# Binder design against an IPExxxVDY family protein from Flavobacterium

The target's sequence: MMLHKLQFDDFDEPVFHAFAIHTTIEPYRLSFFLNEKLQIHLKPNDKGFEAVFKKEIRTFTGYSYHNEDTDEIFDLVKNSQTFIETLKPAANSLFNDSIEWRSAKMYLVPEFKKADYILRIENAAQAPEELAEKIKTIPTTTFVQLLNVDELKSKNNLIFY

The starting binder's sequence: NSSELLDRAFSILEKIHEARRSGSSSSSEEEISELMEQLEEIFQEFEEGGEEEKLETFFNYSFAR

In silico complex, binder last:
């Protein structure tokens, strides 16, 4: 135990599974089907999901469920979200234009830009292969892929505070 | 008509829940999957018909339970 404990105590990060889901349906329909297939109770997350991009915090919207009896946590988040920013006008000049608007599309997992959703599962009671098989049976689900979280450069985007 | 479709959607949801209560056999899961496909067909009909109110009614009920 002591030698094993010394090696693993240095990696005090949460352990979770992450799935990339490719589908054309809206988040509320996907959440409904996930709830029925996995027998969980995803609900809109009022706080949102905070991810850090170059020292800026961006809040993604999505659905979550925490089973208080098992400590399972399910988070369903769109893989991309567009953030709208107003640009401050340039220093006052005689030819200053109107207020400019810029949009920025941000990805939770930019390595997989084609994924529409990320399903993150902490403390899962079922093996990831069993979960994937259930998710594949959702109507209109095109593709489900288990991500290798430890190899993602974007892994920290999936650690929600 | 669209009122009958909404009633049918709720009936299908109840059948899904009843199938779960009777057990977790392989035939029960196949029945649930077929019922979910029928629900998705109804959702698509509401979308194509521009009946967003029916969709909102169904999903508000579903998330409230």
């Amino acid at each position: 135990m002591m030698l094993h404990k010394l090696q693993f105590d240095d990696f005090d990060e949460p352990v979770f599974h992450a799935f990339a889901i490719h589908t054309t349906i809206e988040p509320y329909r996907l959440s409904f089907f996930l709830n029925e297939k996995l027998q969980i109770h995803l609900k809109p997350n009022d706080k949102g999901f905070e991810a850090v991009f170059k020292k800026e915090i961006r809040t993604f919207t999505g659905y979550s469920y925490h089973n208080e009896d098992t400590d399972e946590i399910f988070d369903l988040v769109k893989n991309s979200q567009t953030f709208i920013e107003t640009l401050k006008p340039a220093a006052n000049s005689l030819f200053n234009d109107s207020i400019e608007w810029r949009s920025a599309k941000m990805y939770l997992v930019p390595e997989f830009k084609k994924a529409d959703y990320i399903l993150r599962i902490e403390n899962a009671a079922q093996a990831p292969e069993e979960l994937a098989e259930k998710i594949k049976t959702i109507p209109t689900t095109t593709f489900v892929q288990l991500l290798n979280v430890d190899e993602l450069k974007s892994k920290n985007n999936l650690i929600f505070y | 008509n669209s009122s009958e479709l909404l009633d049918r959607a709720f009936s299908i949801l109840e059948k899904i829940h009843e199938a779960r209560r009777s057990g977790s056999s392989s035939s029960s899961e196949e029945e649930i999957s077929e019922l979910m496909e029928q629900l998705e067909e109804i959702f698509q009909e509401f979308e194509e018909g521009g009946e967003e109110e029916k969709l909102e009614t169904f999903f508000n009920y579903s998330f409230a339970r």

Every structure and every outcome here is computed: a structure prediction model's view of the interface, not a laboratory assay, decides how each variant ranks.

1. Does putting H17K and F63V into the starting design, which is the current lead, reduce predicted binding to the target? Yes, the pair is predicted to reduce it, and the lead stays as it is. In the lead, the binder's His17, on helix 1, hydrogen-bonds to the target's Glu36, while Phe63, on helix 3, rests against the target's Tyr28, Ser31 and Tyr63. With both replacements in place, the model no longer settles on a reliable placement, so no new contacts can be read. Valine's smaller, non-aromatic side chain may fill the space beside the two tyrosines less well, but this step cannot separate the two replacements.

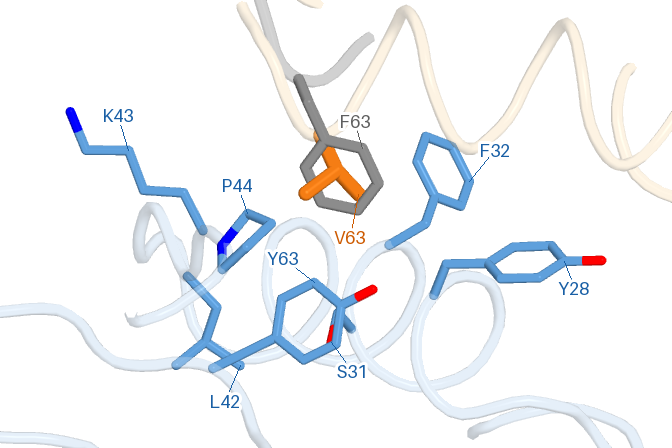
Close-up of F63V, with the old side chain in gray, the new one in orange and target residues including Tyr28, Ser31, Pro44 and Tyr63 in blue. These views use one predicted model apiece and draw its polar contacts as dashes; some don't hold up in repeat predictions, and the text doesn't count them.

2. Would the I12L variant be preferred over the current lead for engaging the target? No; neither is predicted to bind better, and the lead is kept. Ile12 sits on helix 1 of the binder and has no lasting contact with the target, and Leu12 has none either. The two side chains are equally greasy and nearly the same size, which probably explains why so little changes.

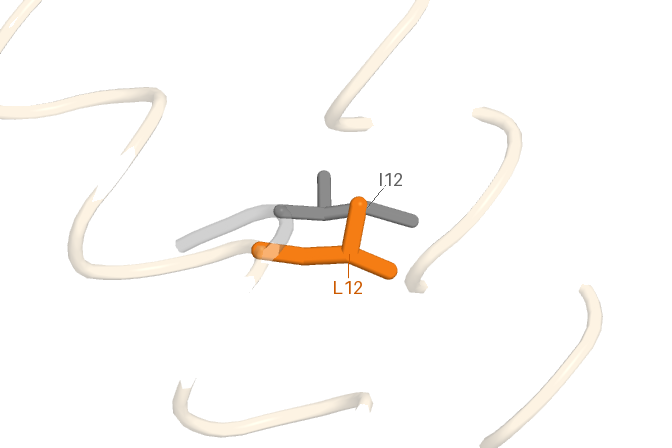
Close-up of I12L, where no target residue lies close enough to be drawn.

3. Before I put F59Y on the order sheet, tell me: does it hurt predicted binding to the target? Yes, binding is predicted to suffer, and the replacement is not carried forward. Phe59, on helix 3 of the binder, lies against the target's Tyr28, Arg29 and Phe32, and Tyr59 touches the same three. Elsewhere, the binder's Phe63 picks up the target's Pro44, but Ser33 loses its hydrogen bond to the target's Lys37, and Met36 lets go of Lys37 and Pro139. Tyrosine adds a polar hydroxyl to a ring that sits partly on greasy Phe32, which may be the cost.

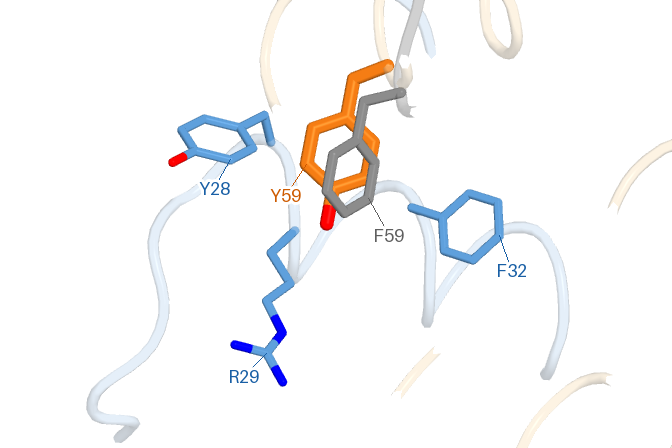
Close-up of F59Y beside the target's Tyr28, Arg29 and Phe32.

4. I'm worried E4A and E40D together might wreck predicted binding. Should I be? No, the pair is predicted to improve it, and this variant becomes the current lead. Glu4, on helix 1, touches nothing on the target, and neither does Ala4. On helix 2, Asp40 keeps Glu40's salt bridge with the target's Arg29 and its packing against Phe33 and Pro139, giving up only Thr140. Nearby, the binder's Glu47 gains a hydrogen bond to the target's Tyr28, packs on Tyr28 and Arg29, and no longer sits close to the like-charged Glu26. Better-placed acids around Arg29 may account for the gain, though the two replacements are not tested apart.

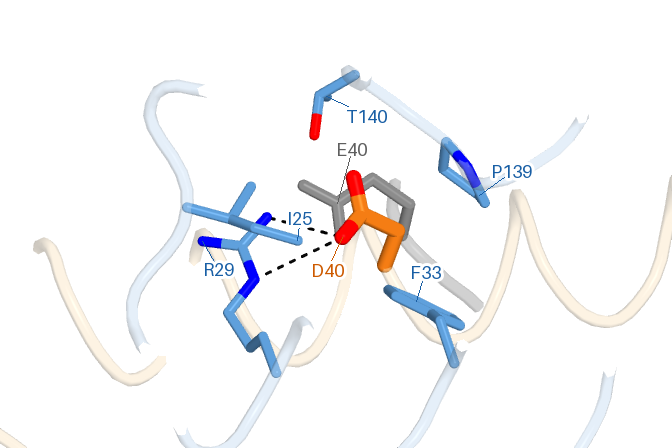
Close-up of E40D, with the target's Arg29, Phe33, Pro139 and Thr140 among the residues drawn.

5. Is predicted binding gained or reduced with I16K and Q44D? Gained, according to the prediction, and both replacements go into the current lead. Ile16, on helix 1, only grazes the target's Glu36, whereas Lys16 forms a salt bridge with it. Gln44, on helix 2, has a similarly slight touch on the target's Arg29, and Asp44 turns it into a second salt bridge. There are costs: the binder's His17 and Arg20 lose hydrogen bonds to Glu36, and the binder's Glu29 comes near that same acid. Met36 meanwhile gains Phe32 and loses Lys37, and Ile32 now packs on Glu36. Matching each target charge with its opposite is a likely reason for the gain, shared between the two.

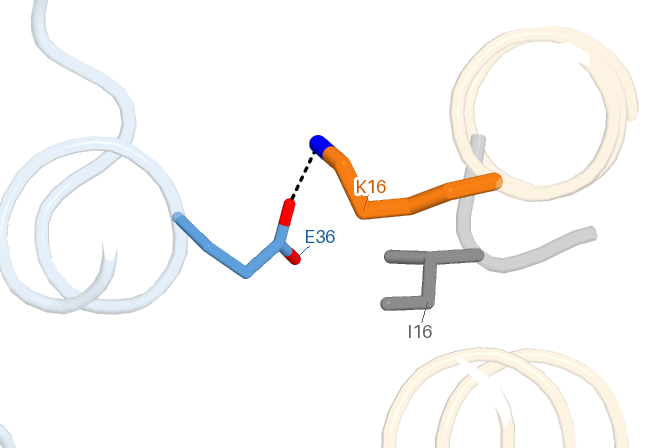
Close-up of I16K beside the target's Glu36.

6. Does adding S27A and M36L reduce predicted binding to the target? Yes, by a large margin in the prediction, so the lead is unchanged. Both positions are on helix 2 of the binder. Ser27 has no target contact before or after the change. Met36 packs on the target's Phe32, Phe33 and Glu36, and Leu36 still reaches all three. The whole binder shifts, however: Arg20 loses the target's Gln39 and Ile32 loses Glu36, while Lys16 packs on Glu36, Asp40 on Pro139 and Phe43 on Tyr28. The contacts alone do not explain so large a drop, and this pair does not show which replacement is responsible.

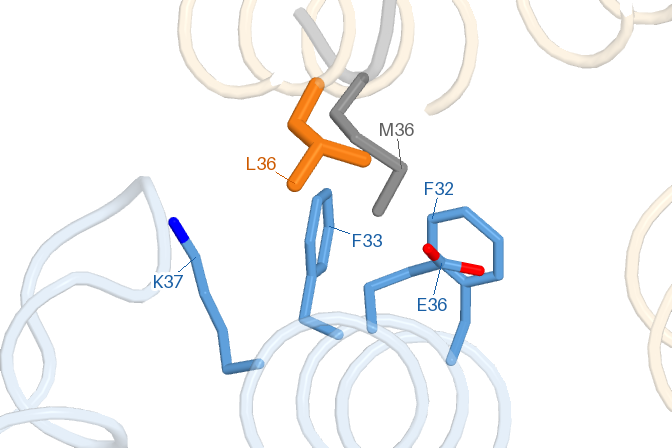
Close-up of M36L, with the target's Phe32, Phe33, Glu36 and Lys37.

7. Would a variant with I32K and F43L be preferred over the current lead for engaging the target? No, the lead is predicted to bind far better, and it stays. Both residues are on helix 2 of the binder. Ile32 packs on the target's Glu36, and Phe43 covers Arg29 and Phe32. The altered binder has no dependable modelled placement, so the new side chains' contacts are unknown. Losing an aromatic ring over Phe32 could plausibly hurt, but the lysine changed at the same time and may share the blame.

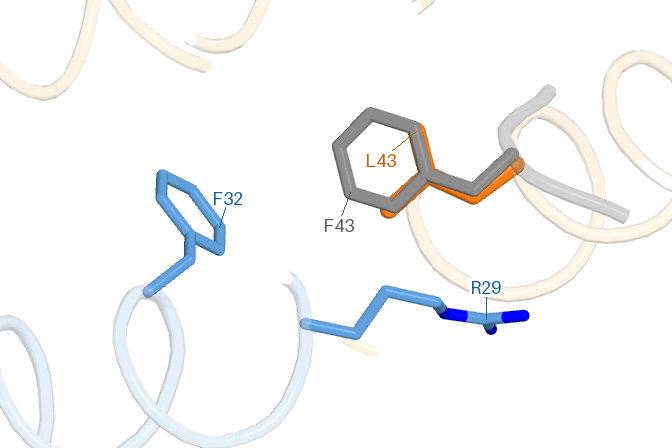
Close-up of F43L beside the target's Arg29 and Phe32.

8. Before I put L39I on the order sheet, tell me: does it hurt predicted binding to the target? Yes, the predicted loss is large, and the lead keeps its leucine. Leu39 lies on helix 2 of the binder, against the target's Phe32, and Ile39 still packs there. Both side chains are greasy and of the same size, differing only in where they branch. The recorded contacts do not explain the fall; a poorer fit of the differently shaped side chain is a possibility, no more.

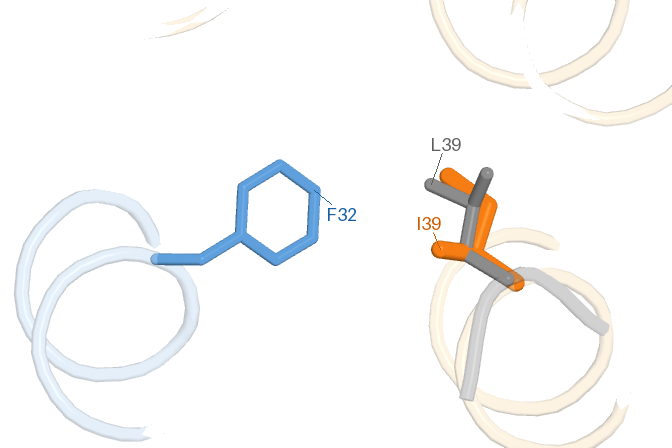
Close-up of L39I beside the target's Phe32.

9. I'm worried M36L by itself might wreck predicted binding. Should I be? Yes, binding is predicted to worsen greatly, and the lead stands. This isolates one half of an earlier pair, showing that the leucine is harmful on its own. Leu36 touches the target's Phe32, Phe33 and Glu36 just as Met36 does, yet the binder again settles differently. Arg20 leaves the target's Gln39 and Ile32 leaves Glu36, while Phe43 gains Tyr28 and Phe33. Leucine is shorter and less flexible than methionine, so it may not support the same arrangement.

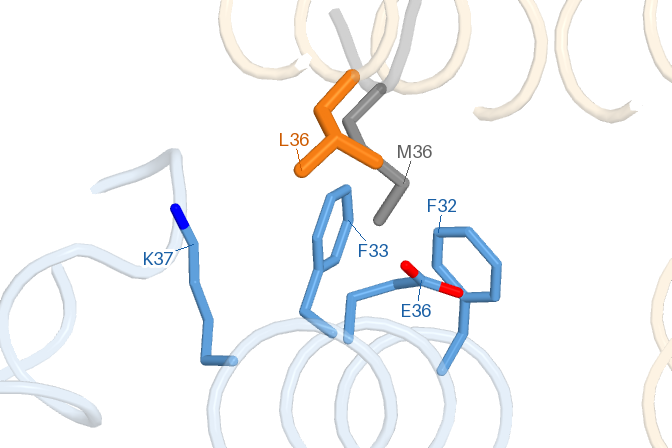
Close-up of M36L on its own, with the target's Phe32, Phe33, Glu36 and Lys37.

10. Is predicted binding gained or reduced with M36L and F59Y together? Reduced, and heavily, in the prediction; neither replacement is kept. Met36 on helix 2 and Phe59 on helix 3 both press on the target's Phe32 from the binder's side, with Met36 also touching Phe33 and Glu36, and Phe59 also touching Tyr28 and Arg29. The model finds no trustworthy placement for the double variant. M36L is already predicted to be harmful alone, so this result says little about what the tyrosine adds.

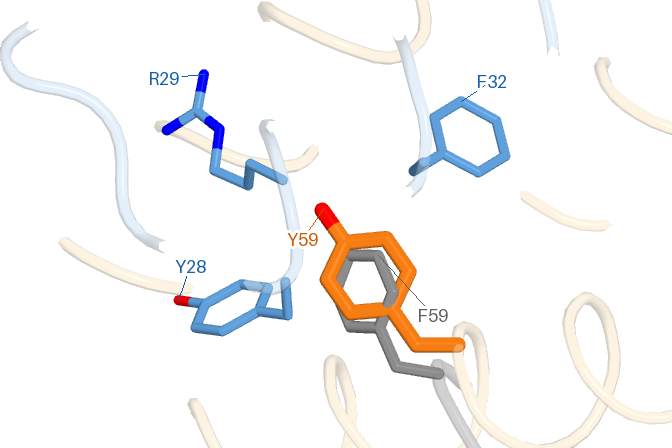
Close-up of F59Y, in the variant that also carries M36L, with the target's Tyr28, Arg29 and Phe32.

11. Does K16R reduce predicted binding to the target? Yes, strongly so in the prediction, and Lys16 remains in the lead. From helix 1, Lys16 makes a salt bridge with the target's Glu36. Arginine carries the same positive charge and might be expected to do likewise, but the model cannot place this variant with any certainty. The contacts offer no explanation. Arginine's bulkier head group may be harder to fit, and charge alone is evidently not enough here.

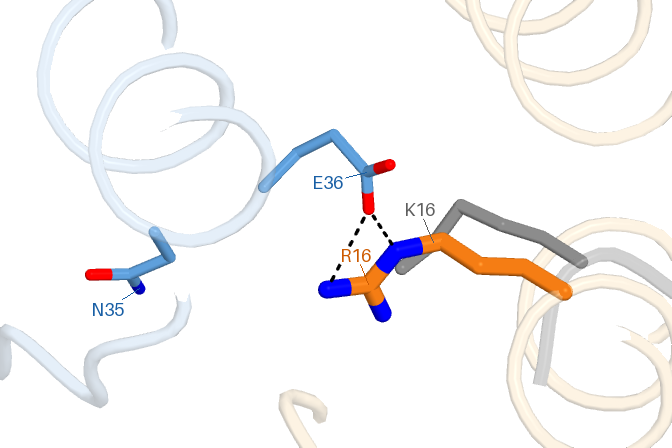
Close-up of K16R beside the target's Asn35 and Glu36.

12. Would the F59G variant be preferred over the current lead for engaging the target? No, the lead is predicted to bind far better, and Phe59 stays. The phenylalanine, on helix 3 of the binder, covers the target's Tyr28, Arg29 and Phe32. Glycine has no side chain to cover anything, and the variant's placement is too uncertain to read. The simplest inference is that removing the ring leaves a hole in the greasy contact with Phe32.

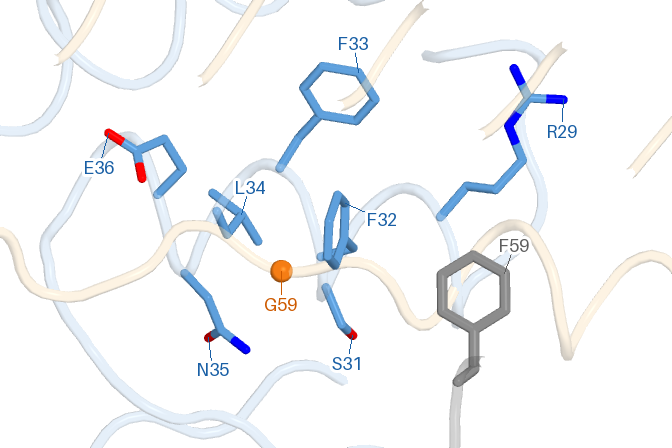
Close-up of F59G, laid onto the earlier design's pose, with Arg29, Phe32 and Phe33 among the target residues drawn.

13. Before I put D44E and F63L on the order sheet, tell me: do they hurt predicted binding to the target? Yes, binding is predicted to suffer badly, and the lead keeps both original residues. Asp44, on helix 2, has a salt bridge with the target's Arg29; the longer Glu44 has no lasting contact. Phe63, on helix 3, packs on the target's Tyr28, Ser31, Lys43, Pro44 and Tyr63, and Leu63 gives up Lys43 and Pro44. Leu39 also leaves Phe32, and Ile32 leaves Glu36. The lost charge pairing and the smaller side chain may both contribute, and their shares cannot be told apart.

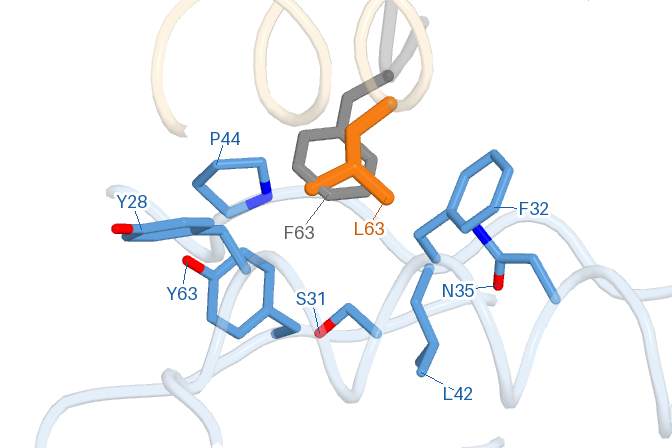
Close-up of F63L, with Tyr28, Ser31, Pro44 and Tyr63 among the target residues drawn.

14. I'm worried K54S might wreck predicted binding. Should I be? No, it is predicted to enhance it, and the serine variant becomes the current lead. Position 54 is on helix 3 of the binder, and neither Lys54 nor Ser54 has a lasting contact with the target. The replacement swaps a long, positively charged side chain for a small, neutral one, but the contacts do not show why that should help.

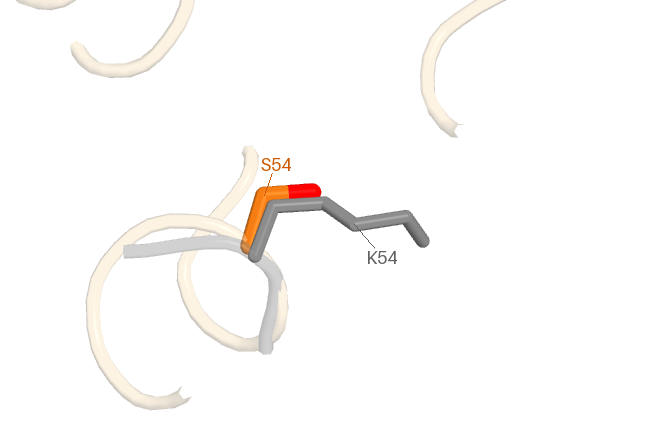
Close-up of K54S, where no target residue lies close enough to be drawn.

15. Is predicted binding gained or reduced with F43Y and F59L? Reduced, by a wide margin in the prediction, so the lead is left alone. Phe43, on helix 2, and Phe59, on helix 3, both pack on the target's Arg29 and Phe32, and Phe59 reaches Tyr28 too. The model gives no firm placement once both are altered. One replacement adds a polar hydroxyl and the other removes an aromatic ring; either might weaken the cover over Phe32, and this step does not say which matters more.

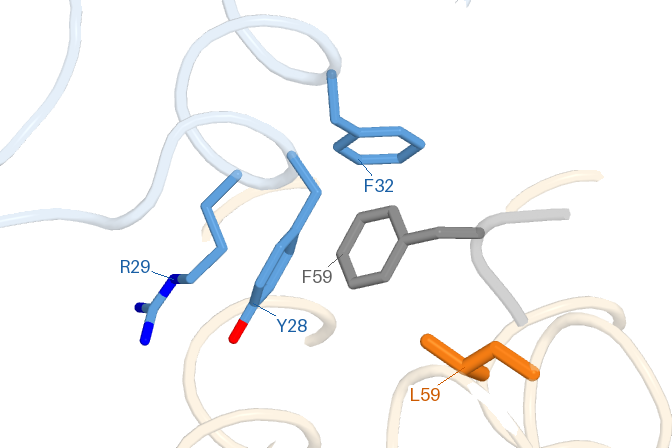
Close-up of F59L, laid onto the earlier design's pose, with the target's Tyr28, Arg29 and Phe32.

16. Does F59Y reduce predicted binding to the target when it is made alone in the current lead? Yes, and by a large amount in the prediction; the phenylalanine is retained. The same replacement is also predicted to be harmful in the starting design. Tyr59 still packs on the target's Tyr28, Arg29 and Phe32, so the listed contacts do not account for the loss. The added polar hydroxyl remains a reasonable suspect.

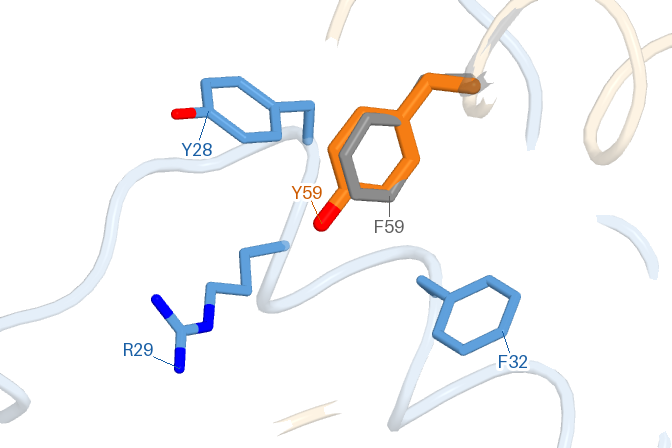
Close-up of F59Y in the later lead, with the target's Tyr28, Arg29 and Phe32.

17. Would a variant with M36L and F63A be preferred over the current lead for engaging the target? No, the lead is predicted to bind far better, and neither replacement is adopted. Met36 packs on the target's Phe32, Phe33 and Glu36, while Phe63 sits among Tyr28, Ser31, Lys43, Pro44 and Tyr63. No reliable placement emerges for the variant. Alanine would leave much of Phe63's space empty, but M36L is predicted to be damaging by itself, so the alanine's share is unknown.

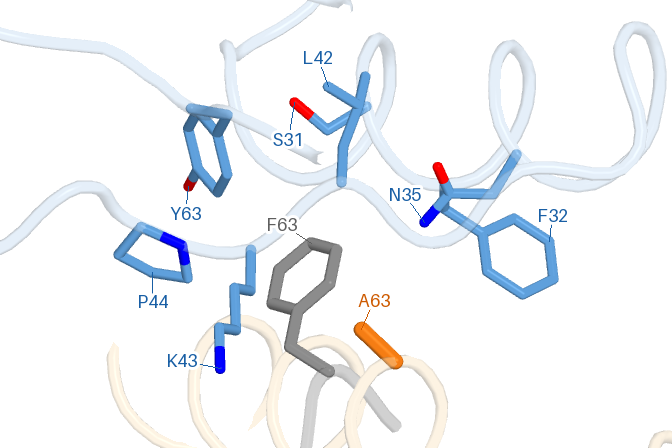
Close-up of F63A, with Ser31, Lys43, Pro44 and Tyr63 among the target residues drawn.

The best design overall is the one carrying E4A, E40D, I16K, Q44D and K54S, and it is predicted to be far better than the start: NSSALLDRAFSILEKKHEARRSGSSSSSEEEISELMEQLDEIFDEFEEGGEEESLETFFNYSFAR

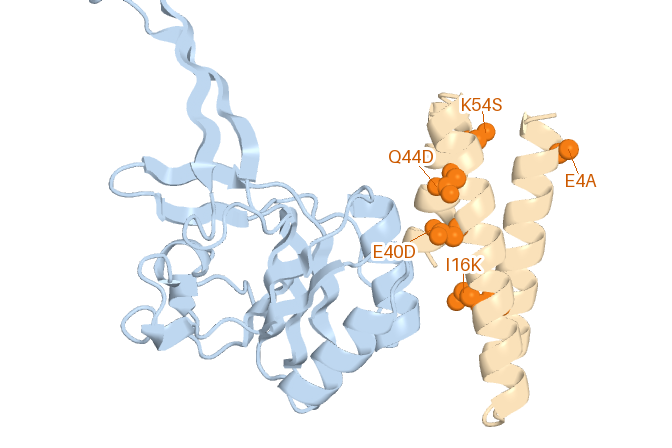
The whole final complex, with the target in pale blue, the binder in pale orange and the side chains that differ from the start as orange spheres.

What does this target want from a binder? The predictions favor a greasy surface over the target's Phe32, built from Leu13, Met36, Leu39, Phe43, Phe58 and Phe59. Here even close substitutes can fail: M36L, L39I and F59Y are each predicted to be harmful alone, as is F59G. Phe43 also looks worth keeping, though its replacements are only tested alongside others.

Around that patch, the predictions favor opposite charges. The target's Arg29 is met by acids at Asp40, Asp44 and Glu47, and its Glu36 by Lys16 and Arg20. Aspartate appears to suit positions 40 and 44, with some doubt, because each change there comes with a partner. At position 16, lysine is clearly preferred to arginine in the model.

At position 63, a large aromatic side chain seems to suit the site formed by Tyr28, Ser31, Lys43, Pro44 and Tyr63. Valine, leucine and alanine all appear in weaker variants, but never alone.

The predictions advise against trimming or adding polarity to Phe59, and against assuming that a similar residue, or an unchanged list of contacts, means unchanged binding. Positions away from the target deserve testing too: I12L makes little difference, while K54S is predicted to help for reasons the contacts do not reveal.